# Mutating a minibinder against a Nostocales GUN4 domain-containing protein

The target is a GUN4 domain-containing protein from Nostocales: MAGKKDIKLSSRRGVDYSKLRDLLAVGNWKDADYETYLVMLQAVGLKEHGSIHERQLLNFPCTDFRTIDRLWVKYSDGIFGFSVQKEIYLSVGGQPDGKYYEEAWNKFGDRVGWRVENSWINYDQVTFDTSAPRGHLPIGECFSRGVGIEVIIFSRLETCKM

The starting minibinder: QKVPRILGILPINRDLLILFMVEEKNEKEIILHVILKDNSKKVAEKTEVLEKSIPKEEFKSYMKKLASEIAEENGIKEGFPEKLDEFLRELQ

Co-folded model of the target and the binder:
């Protein structure tokens, strides 16, 4: 851990990202993935729901996305993070317009290791360490299963100039 | 070529979720897709062809109808109607 500077933990709505930072700093990738889900709910003003709507993601605070992504990128040495995933999605023909392009989405899944032998992995098959492919995390228990809601996240990141 | 849009997901438990999608059929019509997934596997789907001009509350009633039918047909019951109503109330 020596030699890395702390990231400023900015939030539009006062969300506390220190737990996420601390989990990432010690390499507890699984708990960091779950904490990412929790802080994302807080950032959009939800505390008790597991449901996720397109509008919430399209209006996700850019400040909070930037904080979350910088933490993932920093503590994974550039292997993980939403911005890494967006880069990969675009590289396989994805468009950052929030629409579901099945071919690009499947190729993205193959590249980041969410799809193996043409099947989407279950959450218990996620690799929670840096041996995973680039872009493998964060994945989120509610986002896994190949549904593709992440394409909306990538559209919001584009709007946030990330 | 038709490119669907994801409206949202409603997790039911660790294994089950309902995915709501809409896709353009033509200049005047859309297709509403309501899909039950068990982990990564689609295990049920219901669709409805609707006019693009459909009022929001009528659109939500079709979402509720299809999701409720899927839930009933697949034995999903504990707290589901309340979760569905909450999801739809929050849908803008």
């Amino acid at each position: 851990m020596a030699g890395k500077k702390d990231i400023k933990l900015s939030s539009r709505r006062g969300v506390d990202y220190s737990k996420l930072r601390d989990l990432l700093a010690v390499g507890n990738w699984k708990d960091a993935d779950y904490e990412t889900y929790l802080v994302m709910l807080q950032a959009v003003g939800l505390k008790e729901h597991g449901s996720i709507h397109e509008r919430q993601l399209l209006n996700f605070p850019c400040t909070d996305f930037r904080t979350i992504d910088r933490l993932w990128v920093k503590y994974s040495d550039g292997i993980f993070g939403f911005s890494v995933q967006k880069e990969i999605y675009l590289s396989v023909g994805g468009q950052p317009d929030g629409k579901y392009y099945e071919e690009a989405w499947n190729k993205f899944g193959d590249r980041v290791g969410w799809r193996v032998e043409n099947s989407w992995i279950n959450y218990d098959q996620v690799t929670f360490d840096t041996s995973a492919p680039r872009g493998h995390l964060p994945i989120g228990e509610c986002f896994s299963r190949g549904v593709g809601i992440e394409v909306i996240i990538f559209s919001r990141l584009e709007t946030c100039k990330m | 070529q038709k490119v669907p849009r994801i409206l949202g997901i409603l997790p039911i438990n660790r294994d089950l979720l309902i995915l709501f999608m809409v896709e353009e059929k033509n200049e005047k019509e859309i297709i509403l897709h309501v899909i039950l997934k068990d982990n990564s596997k689609k295990v049920a789907e219901k669709t409805e062809v609707l006019e693009k001009s459909i009022p929001k509350e009528e659109f939500k009633s079709y979402m509720k109808k299809l999701a409720s039918e899927i839930a009933e047909e697949n034995g999903i019951k504990e707290g589901f109607p309340e979760k569905l109503d909450e999801f739809l109330r929050e849908l803008q």

Every structure and binding outcome here comes from computational prediction, not from measurement.

## The binder's first strand and second helix

Trial 1. What does R5L/E86D do? Binder R5, in the first strand, forms a salt bridge with target E54, while E86, in the second helix, has no steady contact.

Result: The variant ranks lower and cannot be placed confidently on the target. Leucine cannot form the salt bridge, a plausible cause, though E86D may contribute.

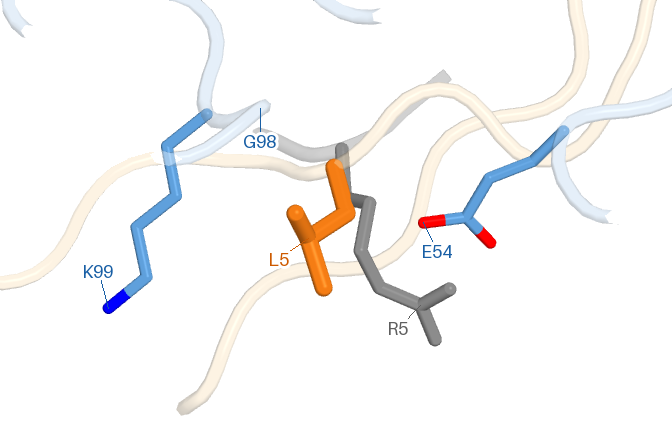
R5L near target E54, G98 and K99, with the old side chain gray, the new one orange and target residues blue. In every panel, a dashed line is a polar contact in that particular model; some don't hold up in repeat predictions, and the text doesn't count them.

Trial 2. How does I6L/D15N fare? First-strand I6 packs against target G148, I149 and I152, and loop residue D15 only grazes target R145.

Result: It underperforms in silico, with no reliable pose. Leucine branches differently from isoleucine and may fit this hydrophobic patch poorly, but either mutation could be responsible.

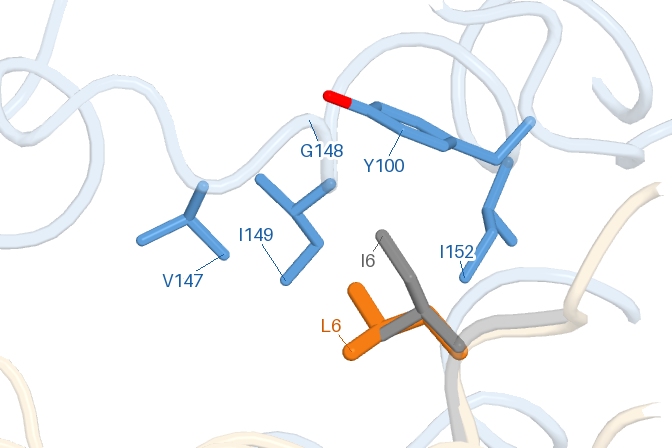
I6L with target Y100, V147, G148, I149 and I152.

Trial 3. What about E86I/E90D in the second helix? E86 makes no lasting contact, and E90 brushes target L46, S51, H53 and Q56.

Result: The pair is predicted to be harmless. I86 stays unengaged and the shorter D90 only skims target H53, so both positions look peripheral.

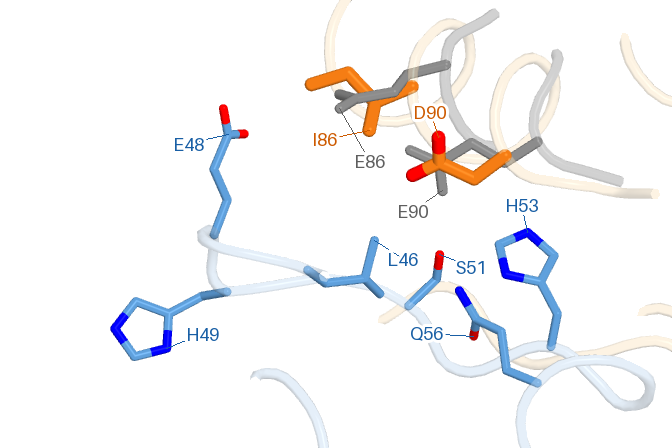
E86I/E90D near target L46, H49, S51, H53 and Q56.

Trial 4. What happens with I6L/F87Y? I6 sits on its hydrophobic patch, while F87, in the second helix, rests against target S51 and H53 and hydrogen-bonds to H53 through its backbone.

Result: The design ranks far worse, and no convincing complex emerges. Suspicion falls on I6L, shared with trial 2.

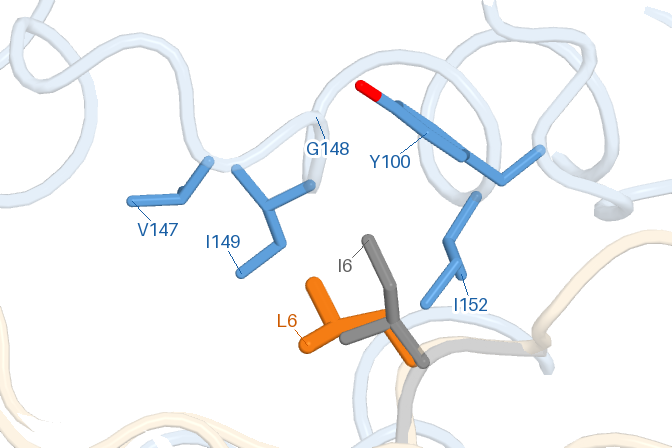
I6L beside target G148, I149 and I152.

Trial 5. And F87Y alone, adding a hydroxyl to the ring that lies against target S51 and H53?

Result: The ranking holds about level. Y87 keeps the packing without the backbone hydrogen bond, and binder E90 now leans on H53. Since tyrosine is tolerated, I6L probably drove the drop in trial 4. The starting design remains the baseline.

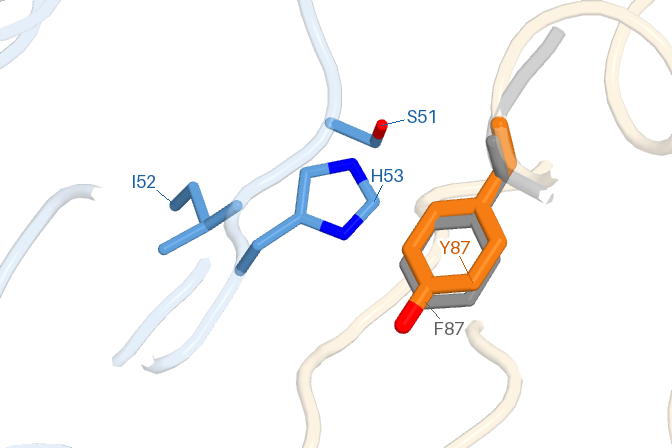
F87Y with target S51, I52 and H53.

## The ends of the binder chain

Trial 6. What does V3Y change? V3, in the N-terminal loop, contacts target K99, Y100 and Y101.

Result: It is predicted to be neutral and is not kept. Y3 retains K99 and Y101, but both it and binder P4 stop packing on Y100, while binder I9 gains packing with target I52. The larger ring seems only to redistribute contacts.

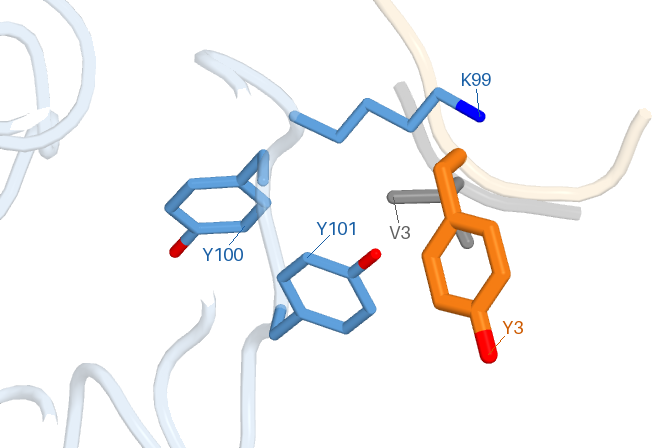
V3Y with target K99, Y100 and Y101.

Trial 7. How does L91M do? L91, in the C-terminal loop, lies against target H53.

Result: L91M outperforms the baseline in silico and is carried forward. M91 touches the same histidine. Flexible methionine may settle against the ring more easily, but the contacts do not explain the gain.

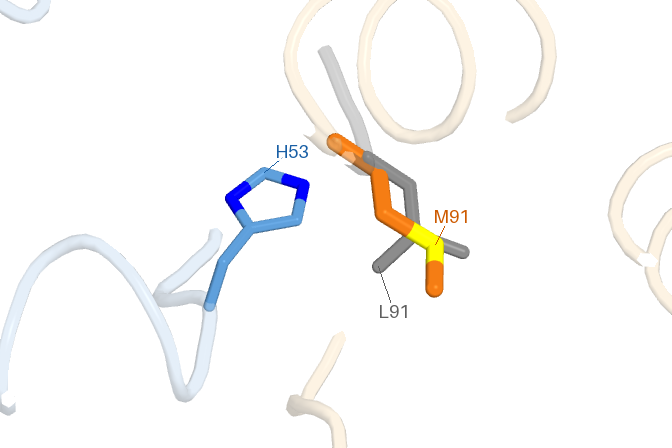
L91M beside target H53.

Trial 8. Does Q1E matter? The binder's first residue has no stable target contact.

Result: The ranking hardly moves, and the baseline stands. E1 is also unengaged, so its charge apparently has little to act on.

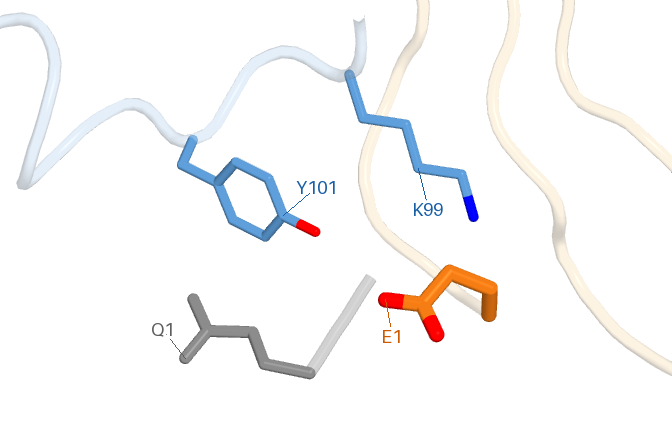
Q1E near target K99 and Y101, with the old binder laid onto the new pose.

## The binder's strands and their neighbors

Trial 9. What comes of L17E/E86D? L17, in the second strand, packs against target R145 and V147, and E86 now grazes target H49.

Result: The pair is predicted to be very harmful, leaving no trustworthy pose. A carboxylate beside hydrophobic V147 may be costly to strip of water. However, E86D also featured in trial 1's decline and cannot be cleared.

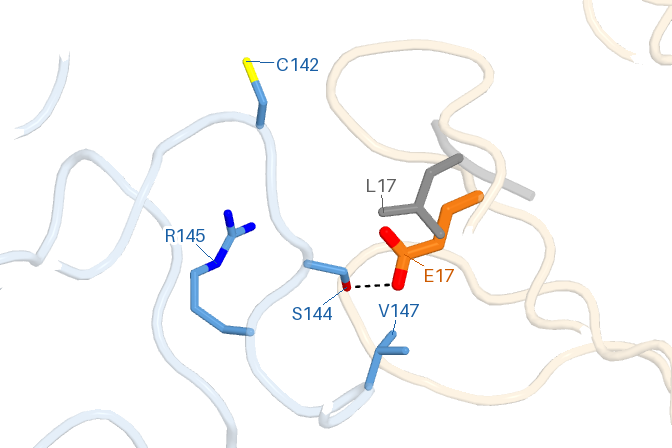
L17E with target C142, S144, R145 and V147.

Trial 10. What if E90R reverses a charge on the second helix? In this baseline, E90 touches and hydrogen-bonds to target H49.

Result: It ranks about the same and is set aside. R90 instead reaches target L46 and hydrogen-bonds to S51, while binder I9 picks up target F143. One polar contact seems to substitute for another.

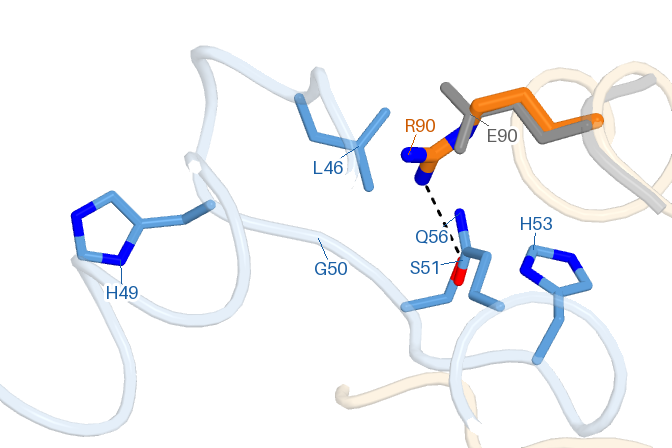
E90R near target L46, H49, S51 and H53.

Trial 11. How does P11I/F87Y compare? First-strand P11 contacts target G50, S51 and C142, and F87 still rests on target S51 and H53.

Result: This variant ranks higher and becomes the baseline. I11 packs against G50 and C142, and Y87 preserves phenylalanine's contacts. Binder R5 adds packing with target E54, and binder I9 with target F143. F87Y was neutral on the starting design, so P11I is the likelier contributor, perhaps because isoleucine suits a strand better than proline.

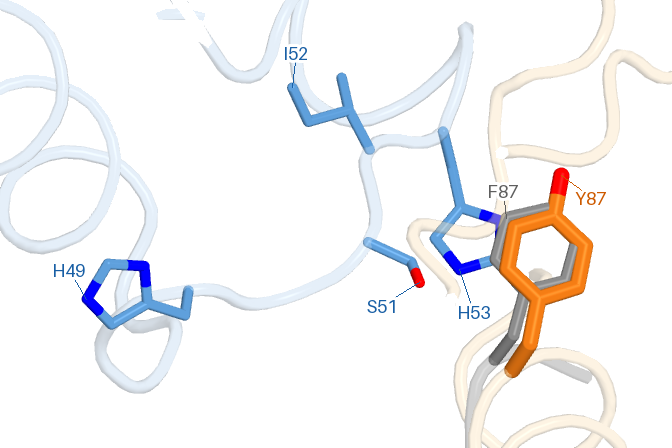
F87Y with target H49, S51, I52 and H53.

Trial 12. What is the effect of P4L/L17P? P4, in the N-terminal loop, packs against target Y100 and shares a backbone hydrogen bond with it. L17 touches target V147.

Result: The pair is predicted to be harmless but is not adopted. L4 keeps both interactions, while P17 loses steady contact. Binder I9 shifts from target I52 to V147, and binder I11 gains target S51. L17's packing therefore looks dispensable, suggesting that trial 9 suffered from the added charge or from E86D.

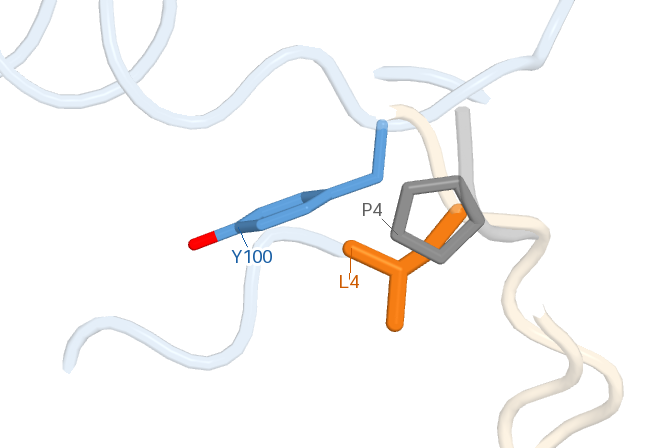
P4L beside target Y100.

Trial 13. Where does I6K/Y87Q land? I6 covers target G148, I149 and I152, while Y87 contacts target S51 and H53.

Result: It ranks far lower, with no dependable binding pose. Lysine brings charge to a hydrophobic patch, and glutamine removes an aromatic ring. The effects cannot be separated, but every variant replacing I6 has ranked worse.

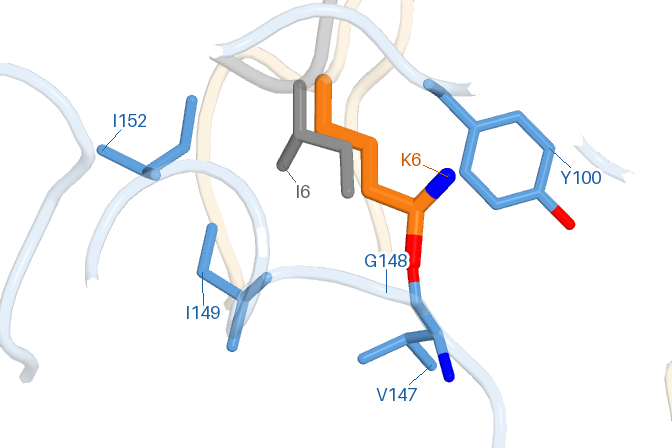
I6K with target Y100, V147, G148, I149 and I152.

Trial 14. What follows from R5N/L10T in the first strand? R5 packs against target E54 and forms the salt bridge, whereas L10 barely reaches target S51.

Result: The combination is expected to reduce affinity sharply. N5 leaves E54 and only grazes target K99, and T10 skims target G50 and S51. A new hydrogen bond from binder K37 to target G146's backbone does not compensate. As in trial 1, the lost salt bridge is the leading suspect, though R5 was not changed alone.

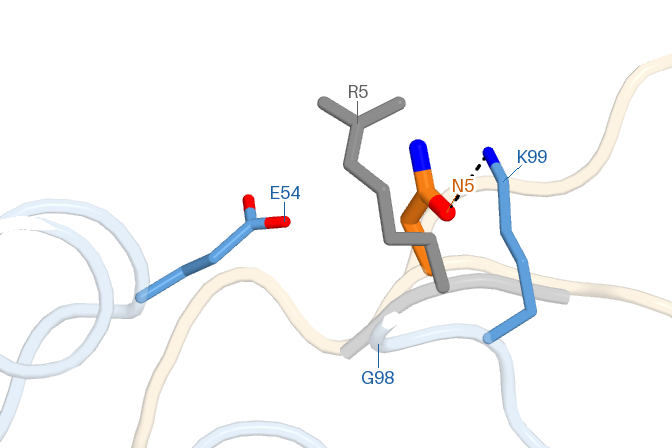
R5N near target E54, G98 and K99.

## The binder's loops and the contacts around target R145

Trial 15. What does Q1E/P4Y do to the N-terminal loop? Q1 has no steady partner, and P4 holds target Y100 by packing and a backbone hydrogen bond.

Result: The pair is expected to enhance affinity and joins the baseline. Y4 keeps both interactions with Y100, and E1 now contacts target Y101 and E103, despite sharing E103's charge. Binder K2 gains a backbone hydrogen bond with target E102, while binder M21 leaves Y100. Q1E alone was neutral earlier, so tyrosine may be what settles the loop, though the two could cooperate.

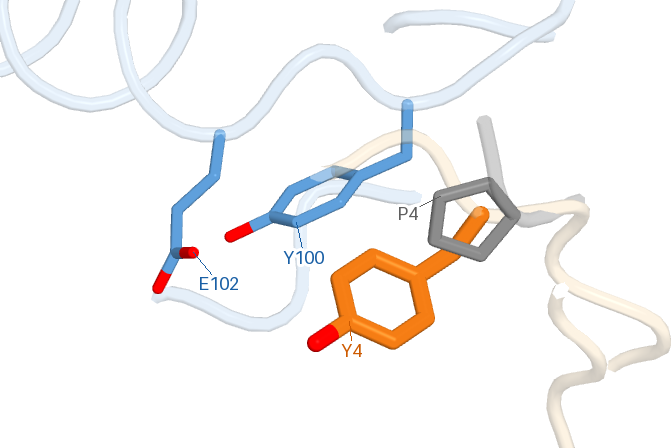
P4Y with target Y100 and E102.

Trial 16. How does N39E/S40E perform in the loop after the third strand? N39 brushes target N122 and R145. S40 packs against target W120 and R145 and hydrogen-bonds to N122 and the W120 backbone.

Result: There is little change in rank, so the baseline stays. Both glutamates form salt bridges with R145 and hydrogen bonds with target S144. Meanwhile, binder R14 and K37 lose their hydrogen bonds to R145, and binder L17 leaves target V147. Gains and losses appear to cancel.

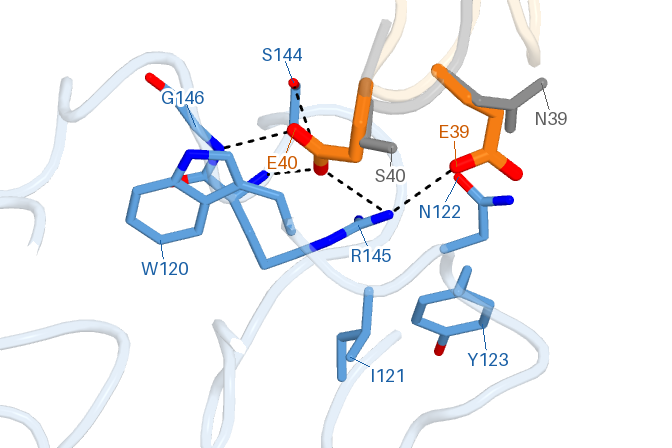
N39E/S40E with target W120, N122, S144, R145 and G146.

Trial 17. What happens with L17F/Y87M? L17 lies against target R145 and V147, and Y87 against target S51 and H53, with a backbone hydrogen bond to H53.

Result: The variant ranks worse and is dropped. F17 trades R145 for target S144, and M87 keeps the packing but not the hydrogen bond. Binder E90 gains a hydrogen bond to H53, while those from binder K37 to R145 and binder S40 to target N122 disappear. Either added bulk at 17 or the missing ring at 87 could be responsible.

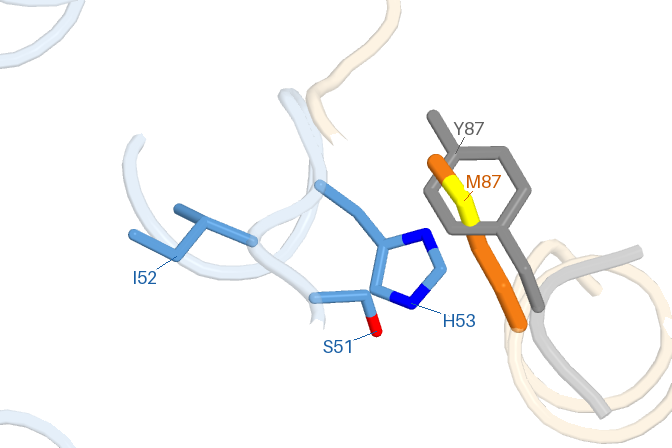
Y87M with target S51, I52 and H53.

## What the target favors

The best design comes from trial 15 and carries Q1E/P4Y/P11I/F87Y/L91M. It ranks far better than the start, with a confidently predicted interface.

Its sequence: EKVYRILGILIINRDLLILFMVEEKNEKEIILHVILKDNSKKVAEKTEVLEKSIPKEEFKSYMKKLASEIAEENGIKEGFPEKLDEYLREMQ

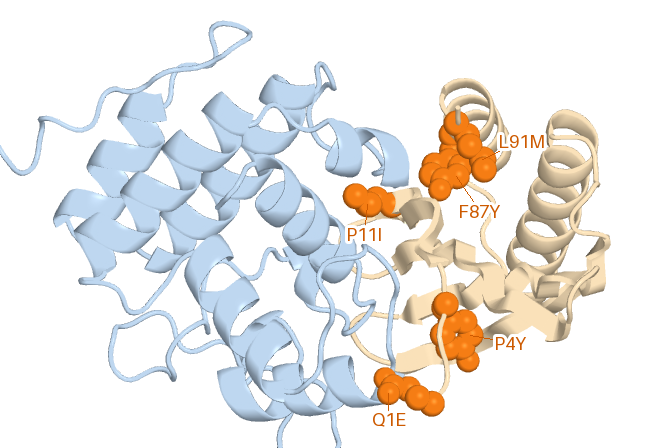
The final complex, with the target pale blue, the binder pale orange and side chains that differ from the start as orange spheres.

The predictions favor a first strand whose L7 and I9 pair backbone to backbone with target E54 and I52. That strand appears to need arginine at 5 for target E54 and isoleucine at 6 for the patch around target I149 and I152. Isoleucine at 11, against target C142, and tyrosine at 4, against target Y100, both accompany predicted gains.

Near target H53, the predictions favor an aromatic ring at binder position 87 and methionine at 91, although M91 shows no steady contact in the final model. Binder R14, L17, L19, K37 and S40 cover the target loops around W120, R145 and V147, where extra salt bridges bring no net benefit. Binder positions 1, 3 and 90 look tolerant.

The changes to avoid, all judged from paired mutations, are removing R5's charge, replacing I6 even with leucine, putting glutamate or phenylalanine at 17, losing the ring at 87 and possibly introducing aspartate at 86.